The target was an immunity protein 35 domain-containing protein from Microbacteriaceae.

Target sequence, possibly a single domain of the protein: MMLTFDDALRIAAEHFGEPFAPDGWEDGGAFLVTPQRVVDDESRGLVMAGGAWITVDRATGAIESWPHLDYLDRVNGMRRVRSAR

Starting minibinder sequence: SEILEKGGYVALANIVEDENGNEIERLYQIVRYDPSLGPDQEREFLLPEELKGKNITVKVVPLLPGLKVKVLKSTSESVKLIIQKQ

Here is the predicted structure of the unmutated complex.
């Protein structure tokens, strides 16, 4: 059974103890999720240098963090996905 | 490149230099580039707190050929810049 994007948001929110944005990205292996805090900062033109990608494995729910440069090509190949809720 | 035409995530290298021009730190960040937003796209970001109060200069290099960055203001706490398509 493959997890849904809503499952990924719930898993990430529980793991990090903060809400995650309803928009994200996906490919065949993982969901890319972003804390709502980060999205809010970006909407004001402010981000922290040195951040990382956060992914949730579609099959297992495993959470990984990736340095931005190590995963950039994969992220640019993902397609948009949005929470059903 | 497809990112220049359709948009995507671009890495910026923030090269932190001391007062003598020596690189003391290099920080990477990701920005979403969207060509539909116009030719000059402003961004502002915070530097790590460890740099606060140090006498530094920050240079910013986009890691995508075809983009350039103009630094508008740089302090030990933040960088304000414009991303431009060449």
């Amino acid at each position: 059974m493959m997890l849904t994007f809503d499952d990924a948001l719930r898993i990430a929110a529980e793991h990090f103890g903060e809400p995650f944005a309803p928009d994200g990205w996906e490919d065949g292996g993982a969901f890319l999720v972003t804390p709502q805090r980060v999205v809010d900062d970006e909407s004001r033109g402010l981000v922290m240098a040195g951040g990382a990608w956060i992914t949730v494995d579609r099959a297992t729910g495993a959470i990984e963090s990736w340095p931005h440069l190590d995963y950039l090509d994969r992220v640019n190949g993902m397609r948009r996905v949005r929470s059903a809720r | 490149s497809e990112i220049l035409e359709k948009g995507g995530y671009v890495a910026l290298a923030n090269i932190v230099e001391d007062e003598n021009g020596n690189e003391i730190e290099r920080l990477y960040q990701i920005v979403r580039y969207d060509p539909s937003l116009g030719p000059d796209q402003e961004r502002e970001f915070l530097l790590p707190e460890e740099l606060k109060g140090k006498n530094i200069t920050v240079k910013v290099v986009p890691l995508l050929p075809g983009l350039k960055v103009k630094v508008l203001k740089s302090t030990s706490e933040s960088v304000k810049l414009i991303i431009q398509k060449q």

All structures and binding changes described here were predicted computationally for each variant, and none was measured.

In round 1, R32H left predicted affinity about the same. R32, on the binder's second strand, had rested against target W25 while lying near the like charge of target R80. Histidine could not be placed reliably, so the effect of easing that repulsion was unclear. The starting design remained the parent sequence.

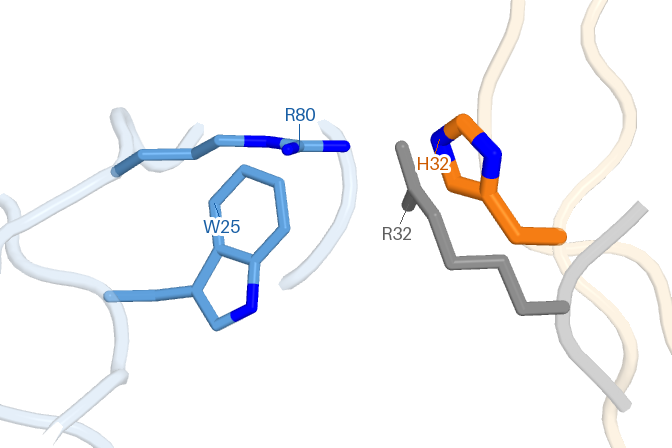
R32H beside target W25 and R80, with the old side chain in gray, the new one in orange and target residues in blue. Here and below, any dashes link polar atoms that lie close in one sampled model; a bond that most other predictions lack is treated as absent in the text.

Round 2 introduced E44W, which raised predicted affinity and entered the parent sequence. On the binder's third strand, E44 had only grazed target G45, L46 and V47. Tryptophan packed against target L46, and its backbone hydrogen-bonded to those of target G45 and V47. Meanwhile, binder L46 lost its backbone bond to target V47 and its contact with target M48, so the contacts alone did not clearly explain the gain.

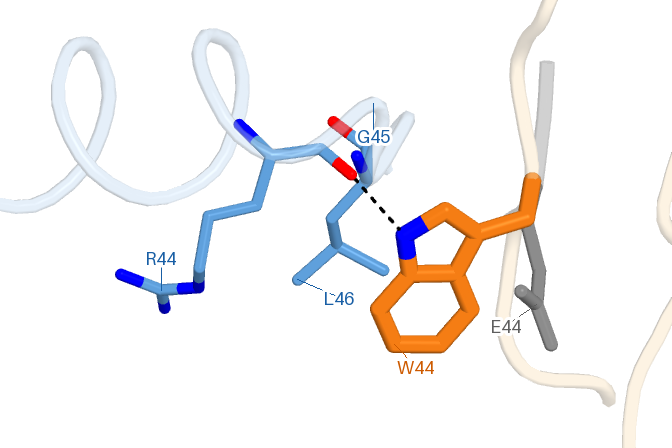
E44W with target R44, G45 and L46.

In round 3, V31M+W44F was predicted to be harmless and was not retained. Methionine lost the contact that binder V31 had made with target V47, while phenylalanine gave up tryptophan's backbone pairing and packing and merely brushed target G45. These contacts appeared dispensable in this background.

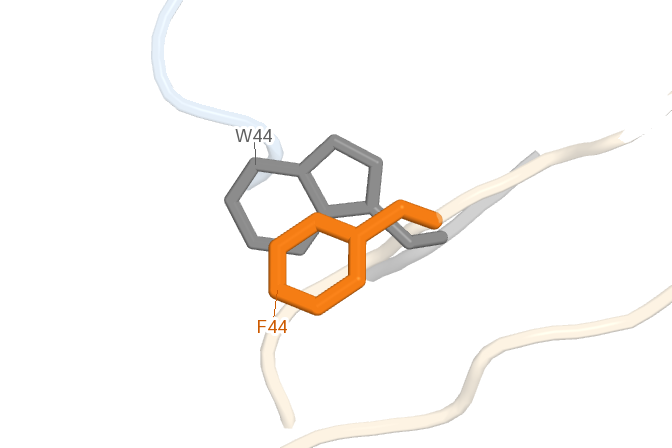
W44F, with the previous binder superimposed on the new pose.

W44R, in round 4, made little difference to predicted affinity, and the parent sequence kept W44. Arginine made only a glancing contact with target G45, in place of the backbone bonds and the packing against target L46. An aromatic side chain therefore seemed unnecessary at binder position 44.

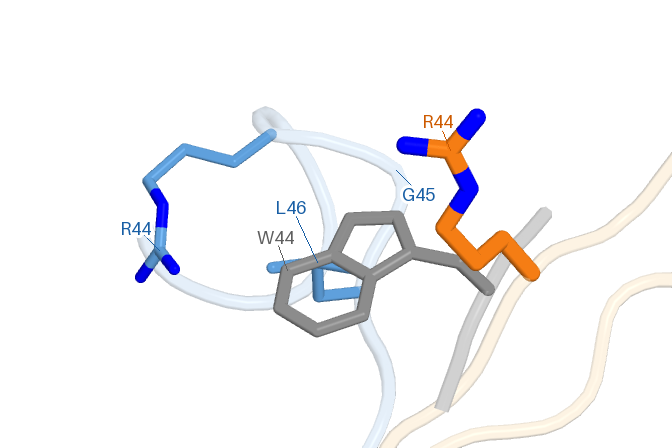
The binder change W44R with target R44, G45 and L46.

Round 5 combined Y28L+R32L on the second strand, and predicted affinity was lower. Binder L28 still met target L69, as the tyrosine had, and binder loop residue L63 gained contact with it too. Leucine at position 32 removed the like charge near target R80 and scarcely reached that residue. The contacts did not explain the decline, and neither change could be blamed alone.

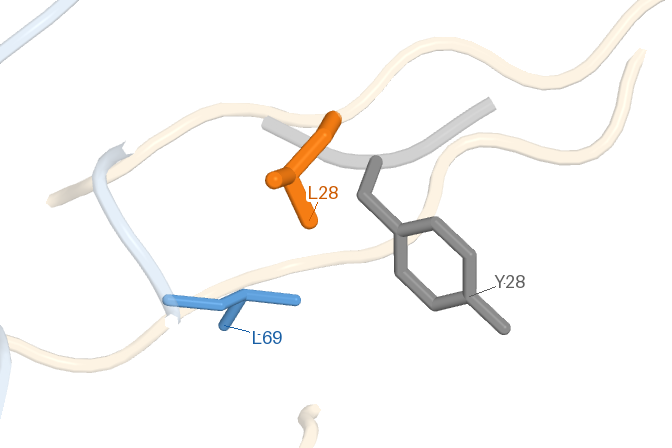
Y28L with target L69.

With I30H in round 6, predicted affinity was far lower. Binder I30 had lain against H68 and L72 in a helical part of the target, whereas the histidine had no dependable placement. A polar ring may have been too bulky for this spot or too costly to bury.

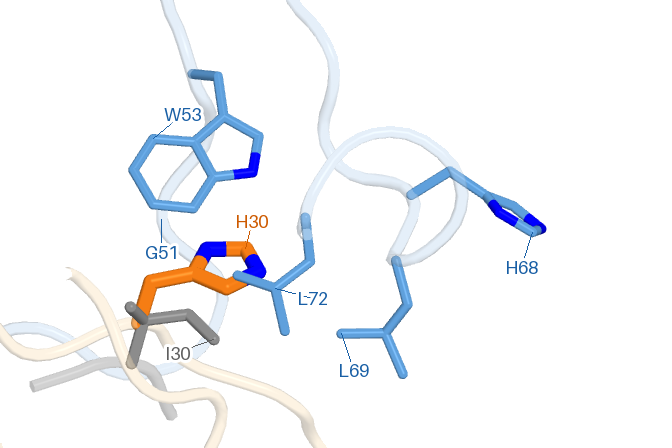
I30H among target G51, W53, H68, L69 and L72.

The round 7 change, F45I, was predicted to be harmful. F45 on the binder's third strand had packed against target V47, but isoleucine only skimmed target V47 and A49. Binder L46 gained backbone bonds to both residues and contact with target M48, which apparently did not compensate for the looser fit of isoleucine.

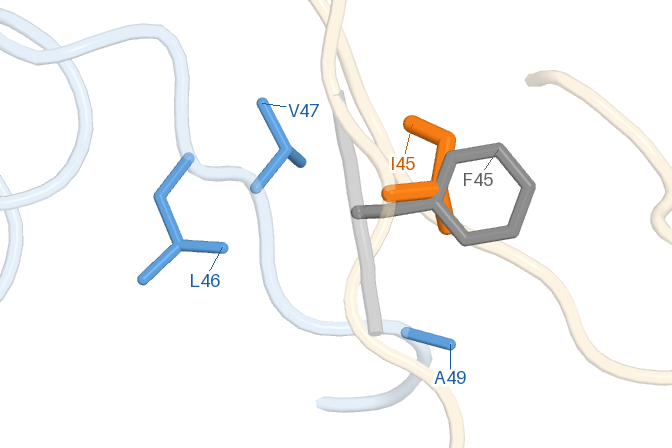
F45I with target L46, V47 and A49.

Round 8 tested R43H, and predicted affinity fell. Binder R43 had leaned on target V47, while histidine kept no consistent contact with the target. The long aliphatic stem of arginine can cover a hydrophobic side chain, and the shorter histidine probably lacked the reach.

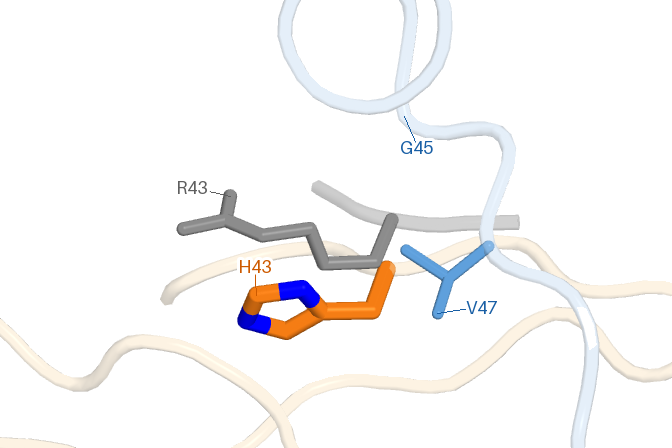
R43H with target G45 and V47.

In round 9, G8Q+Y9S on the first strand was predicted to be very harmful. Binder G8 had lightly touched target N76. Binder Y9 had hydrogen-bonded to target W25, packed against target W53 and V75, and made a backbone hydrogen bond to target N76. Neither replacement could be positioned with confidence. Losing the ring and crowding the glycine site were both plausible causes, which this round could not separate.

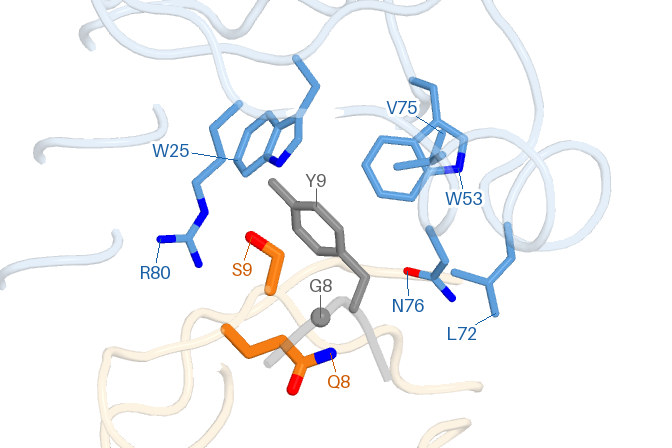
G8Q+Y9S with target W25, W53, L72, V75, N76 and R80.

Y9L, in round 10, gave a lower predicted affinity. Leucine preserved the contacts with target W53, V75 and N76 and added one with target L72, but no longer engaged target W25. Hydrophobicity alone thus seemed insufficient beside the target's two tryptophans.

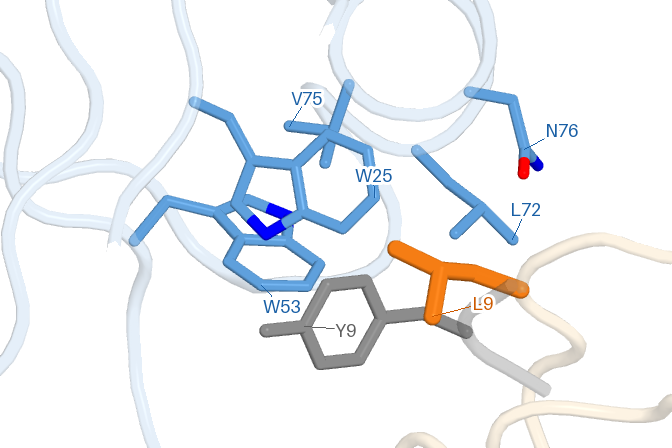
Y9L with target W25, W53, L72, V75 and N76.

Round 11 introduced Q29F, and predicted affinity was essentially unchanged. Binder Q29 had contacted target V47, and phenylalanine extended across target M48 and A49 as well. This nonpolar stretch accommodated the ring, but the wider coverage brought no predicted benefit, and Q29 was kept.

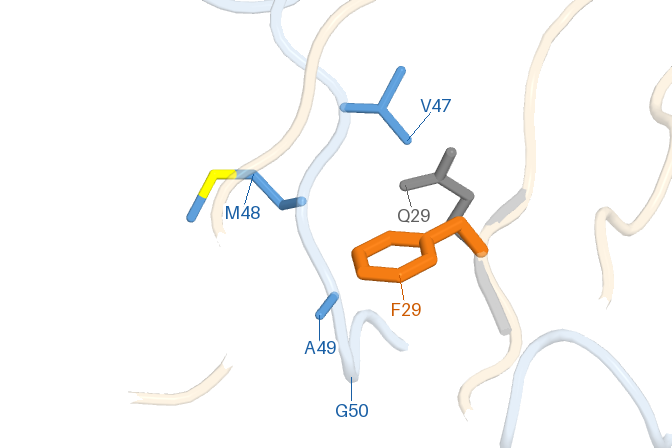
Q29F with target V47, M48, A49 and G50.

In round 12, I30W sharply lowered predicted affinity. Isoleucine's packing against target H68 and L72 gave way to an arrangement too uncertain to interpret. Together with I30H, this suggested that binder position 30 had little room for a ring, whether polar or largely hydrophobic.

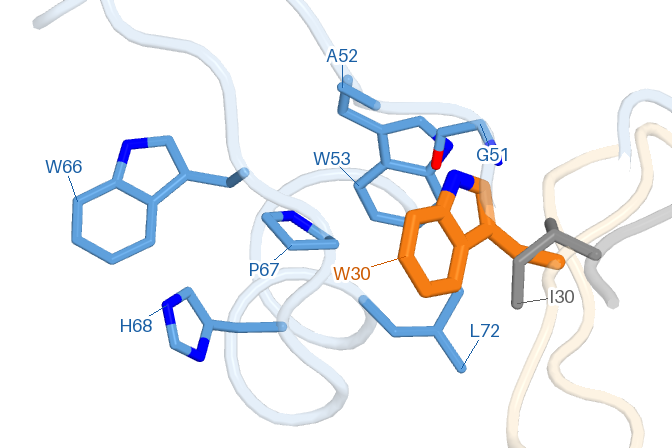
I30W among target G51, A52, W53, W66, P67, H68 and L72.

The round 13 change, Y9F, was predicted to be harmless and was not carried forward. Phenylalanine replaced the hydrogen bond to target W25 with packing against it, and kept the contacts with target W53, V75 and N76. Set beside Y9L, this implied that the aromatic ring mattered more than the hydroxyl.

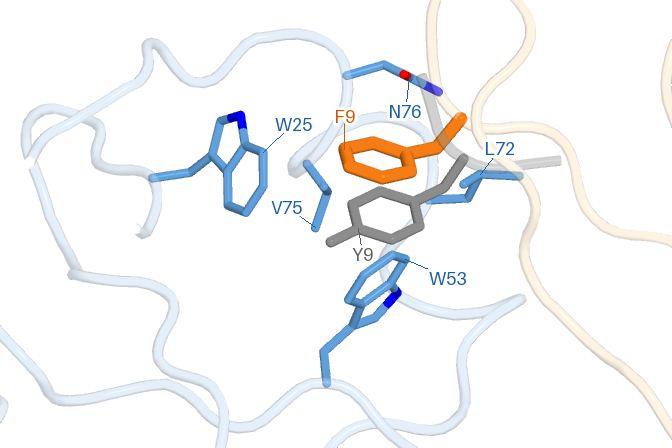
Y9F with target W25, W53, L72, V75 and N76.

Round 14 paired Q29Y+W44L, with no appreciable shift in predicted affinity, and the parent sequence stood. Like phenylalanine before it, tyrosine spread from target V47 onto M48 and A49. Leucine reproduced tryptophan's backbone bonds and its packing against target L46, while binder L46 recovered its bond to target V47 and its contact with target M48. Additional contacts again did not mean tighter predicted binding.

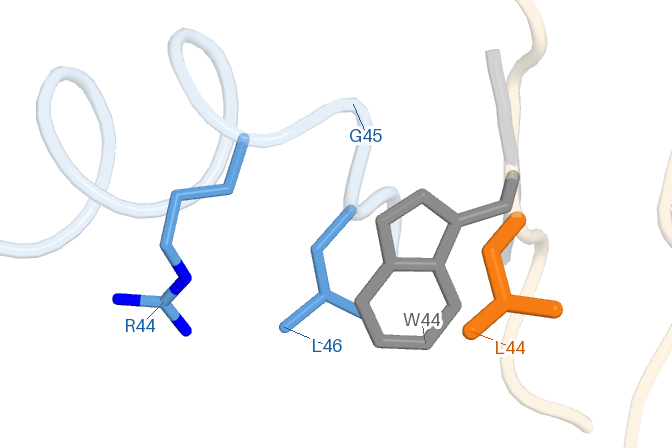
W44L with target R44, G45 and L46.

With I30A in round 15, predicted affinity was higher, and the variant became the parent sequence. Alanine stayed against target H68, exchanged target L72 for W53, and added a backbone hydrogen bond to H68. Neighboring binder Q29 gained hydrogen bonds to target H68 and to the backbone of target G51 and G50. The small methyl group probably let the second strand settle closer to the target, consistent with the poor tolerance of rings here.

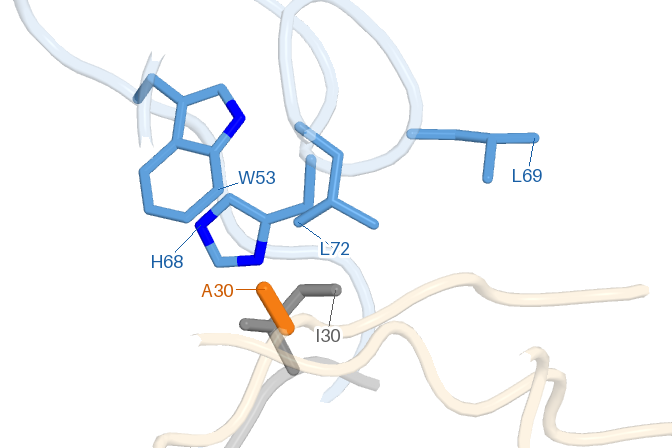
I30A with target W53, H68, L69 and L72.

In round 16, W44E+F45V was predicted to be very helpful, and both changes entered the parent sequence. The restored glutamate kept the backbone bonds to target G45 and V47 and the packing against target L46, which it had lacked in the starting design. Valine packed against target V47 and A49, where phenylalanine had met only V47. Binder V31 gained contact with target V47, and binder Q29 traded its recent hydrogen bonds for contact with target M48. A compact, strand-favoring valine may have seated better than phenylalanine or isoleucine, but neither change was tested alone in this background.

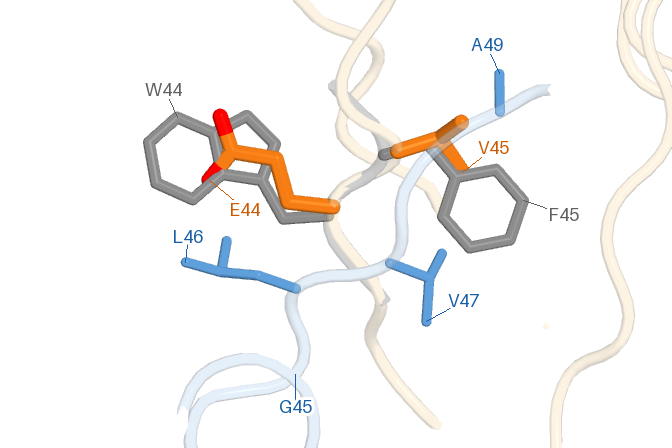
W44E+F45V with target G45, L46, V47 and A49.

Round 17 tested Y33F+L46E, which lowered predicted affinity. Binder position 33 had no stable target contact with either residue. At binder position 46, glutamate kept leucine's backbone bonds to target V47 and A49 and its packing against target M48. The unchanged contacts offered no explanation. A charge beside methionine may have been unfavorable, although an effect of Y33F could not be excluded.

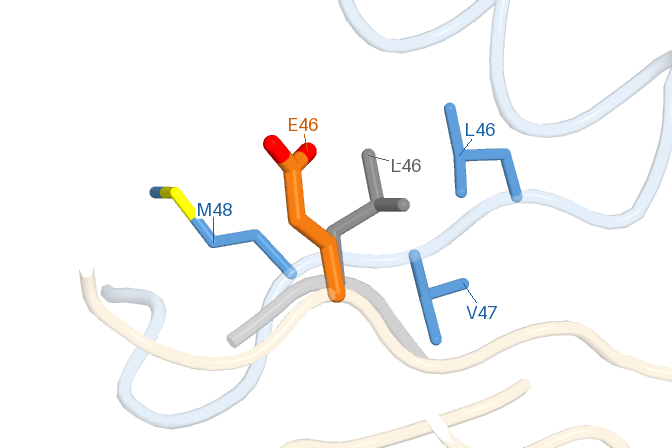
The binder change L46E with target L46, V47 and M48.

In round 18, V10D+A30L gave a far lower predicted affinity. Binder V10 had just reached target L72, and binder A30 had fitted against target W53 and H68, with a backbone bond to the latter. Neither new residue was reliably located. Leucine may have restored crowding, and aspartate may have disturbed the first strand, but their effects were not separable.

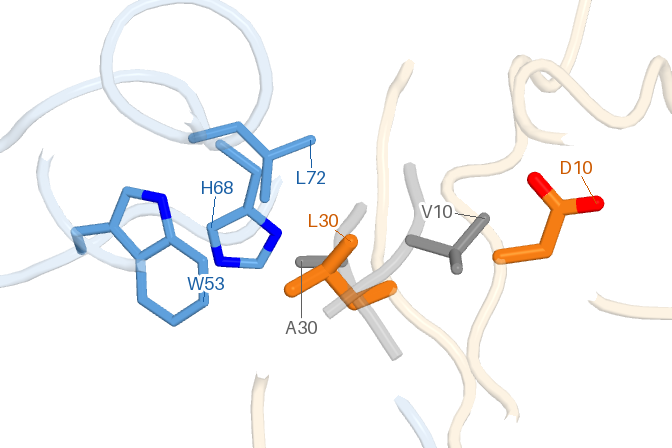
V10D+A30L with target W53, H68 and L72.

The best design overall was the parent sequence established in round 16: SEILEKGGYVALANIVEDENGNEIERLYQAVRYDPSLGPDQEREVLLPEELKGKNITVKVVPLLPGLKVKVLKSTSESVKLIIQKQ

It differed from the start by I30A+F45V, since position 44 had returned to glutamate. Its predicted affinity was far higher than that of the starting design, and its interface was modelled with confidence.

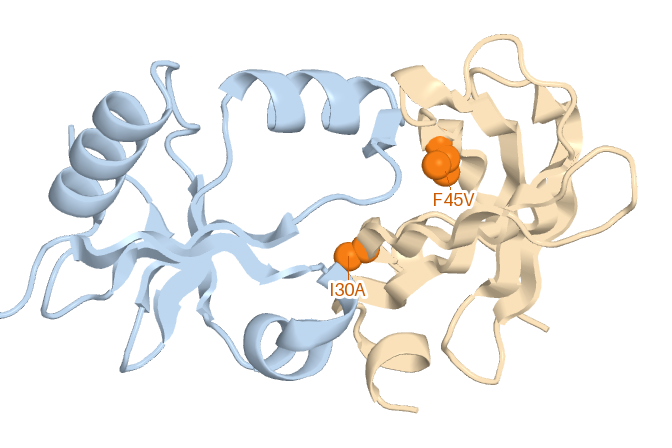
The final complex, with the target in pale blue, the binder in pale orange and side chains that differ from the start as orange spheres.

Overall, the predictions favored a binder that paired its backbone with the target segment from G45 to G51, using binder positions 44 and 46 against target G45, V47 and A49, and binder Y28 against target G50 and G51. They favored tyrosine or phenylalanine at binder position 9, facing target W25, W53 and V75, and a small alanine at position 30, facing target W53 and H68. On the binder's third strand, the preferred combination had a long arginine at 43, valine at 45 alongside glutamate at 44, and leucine at 46. Binder positions 29 and 44 accepted varied side chains. The predictions argued against rings at binder position 30, loss of the ring at 9, histidine at 43 and isoleucine at 45, while G8Q+Y9S, Y28L+R32L, Y33F+L46E and V10D+A30L were disfavored as pairs.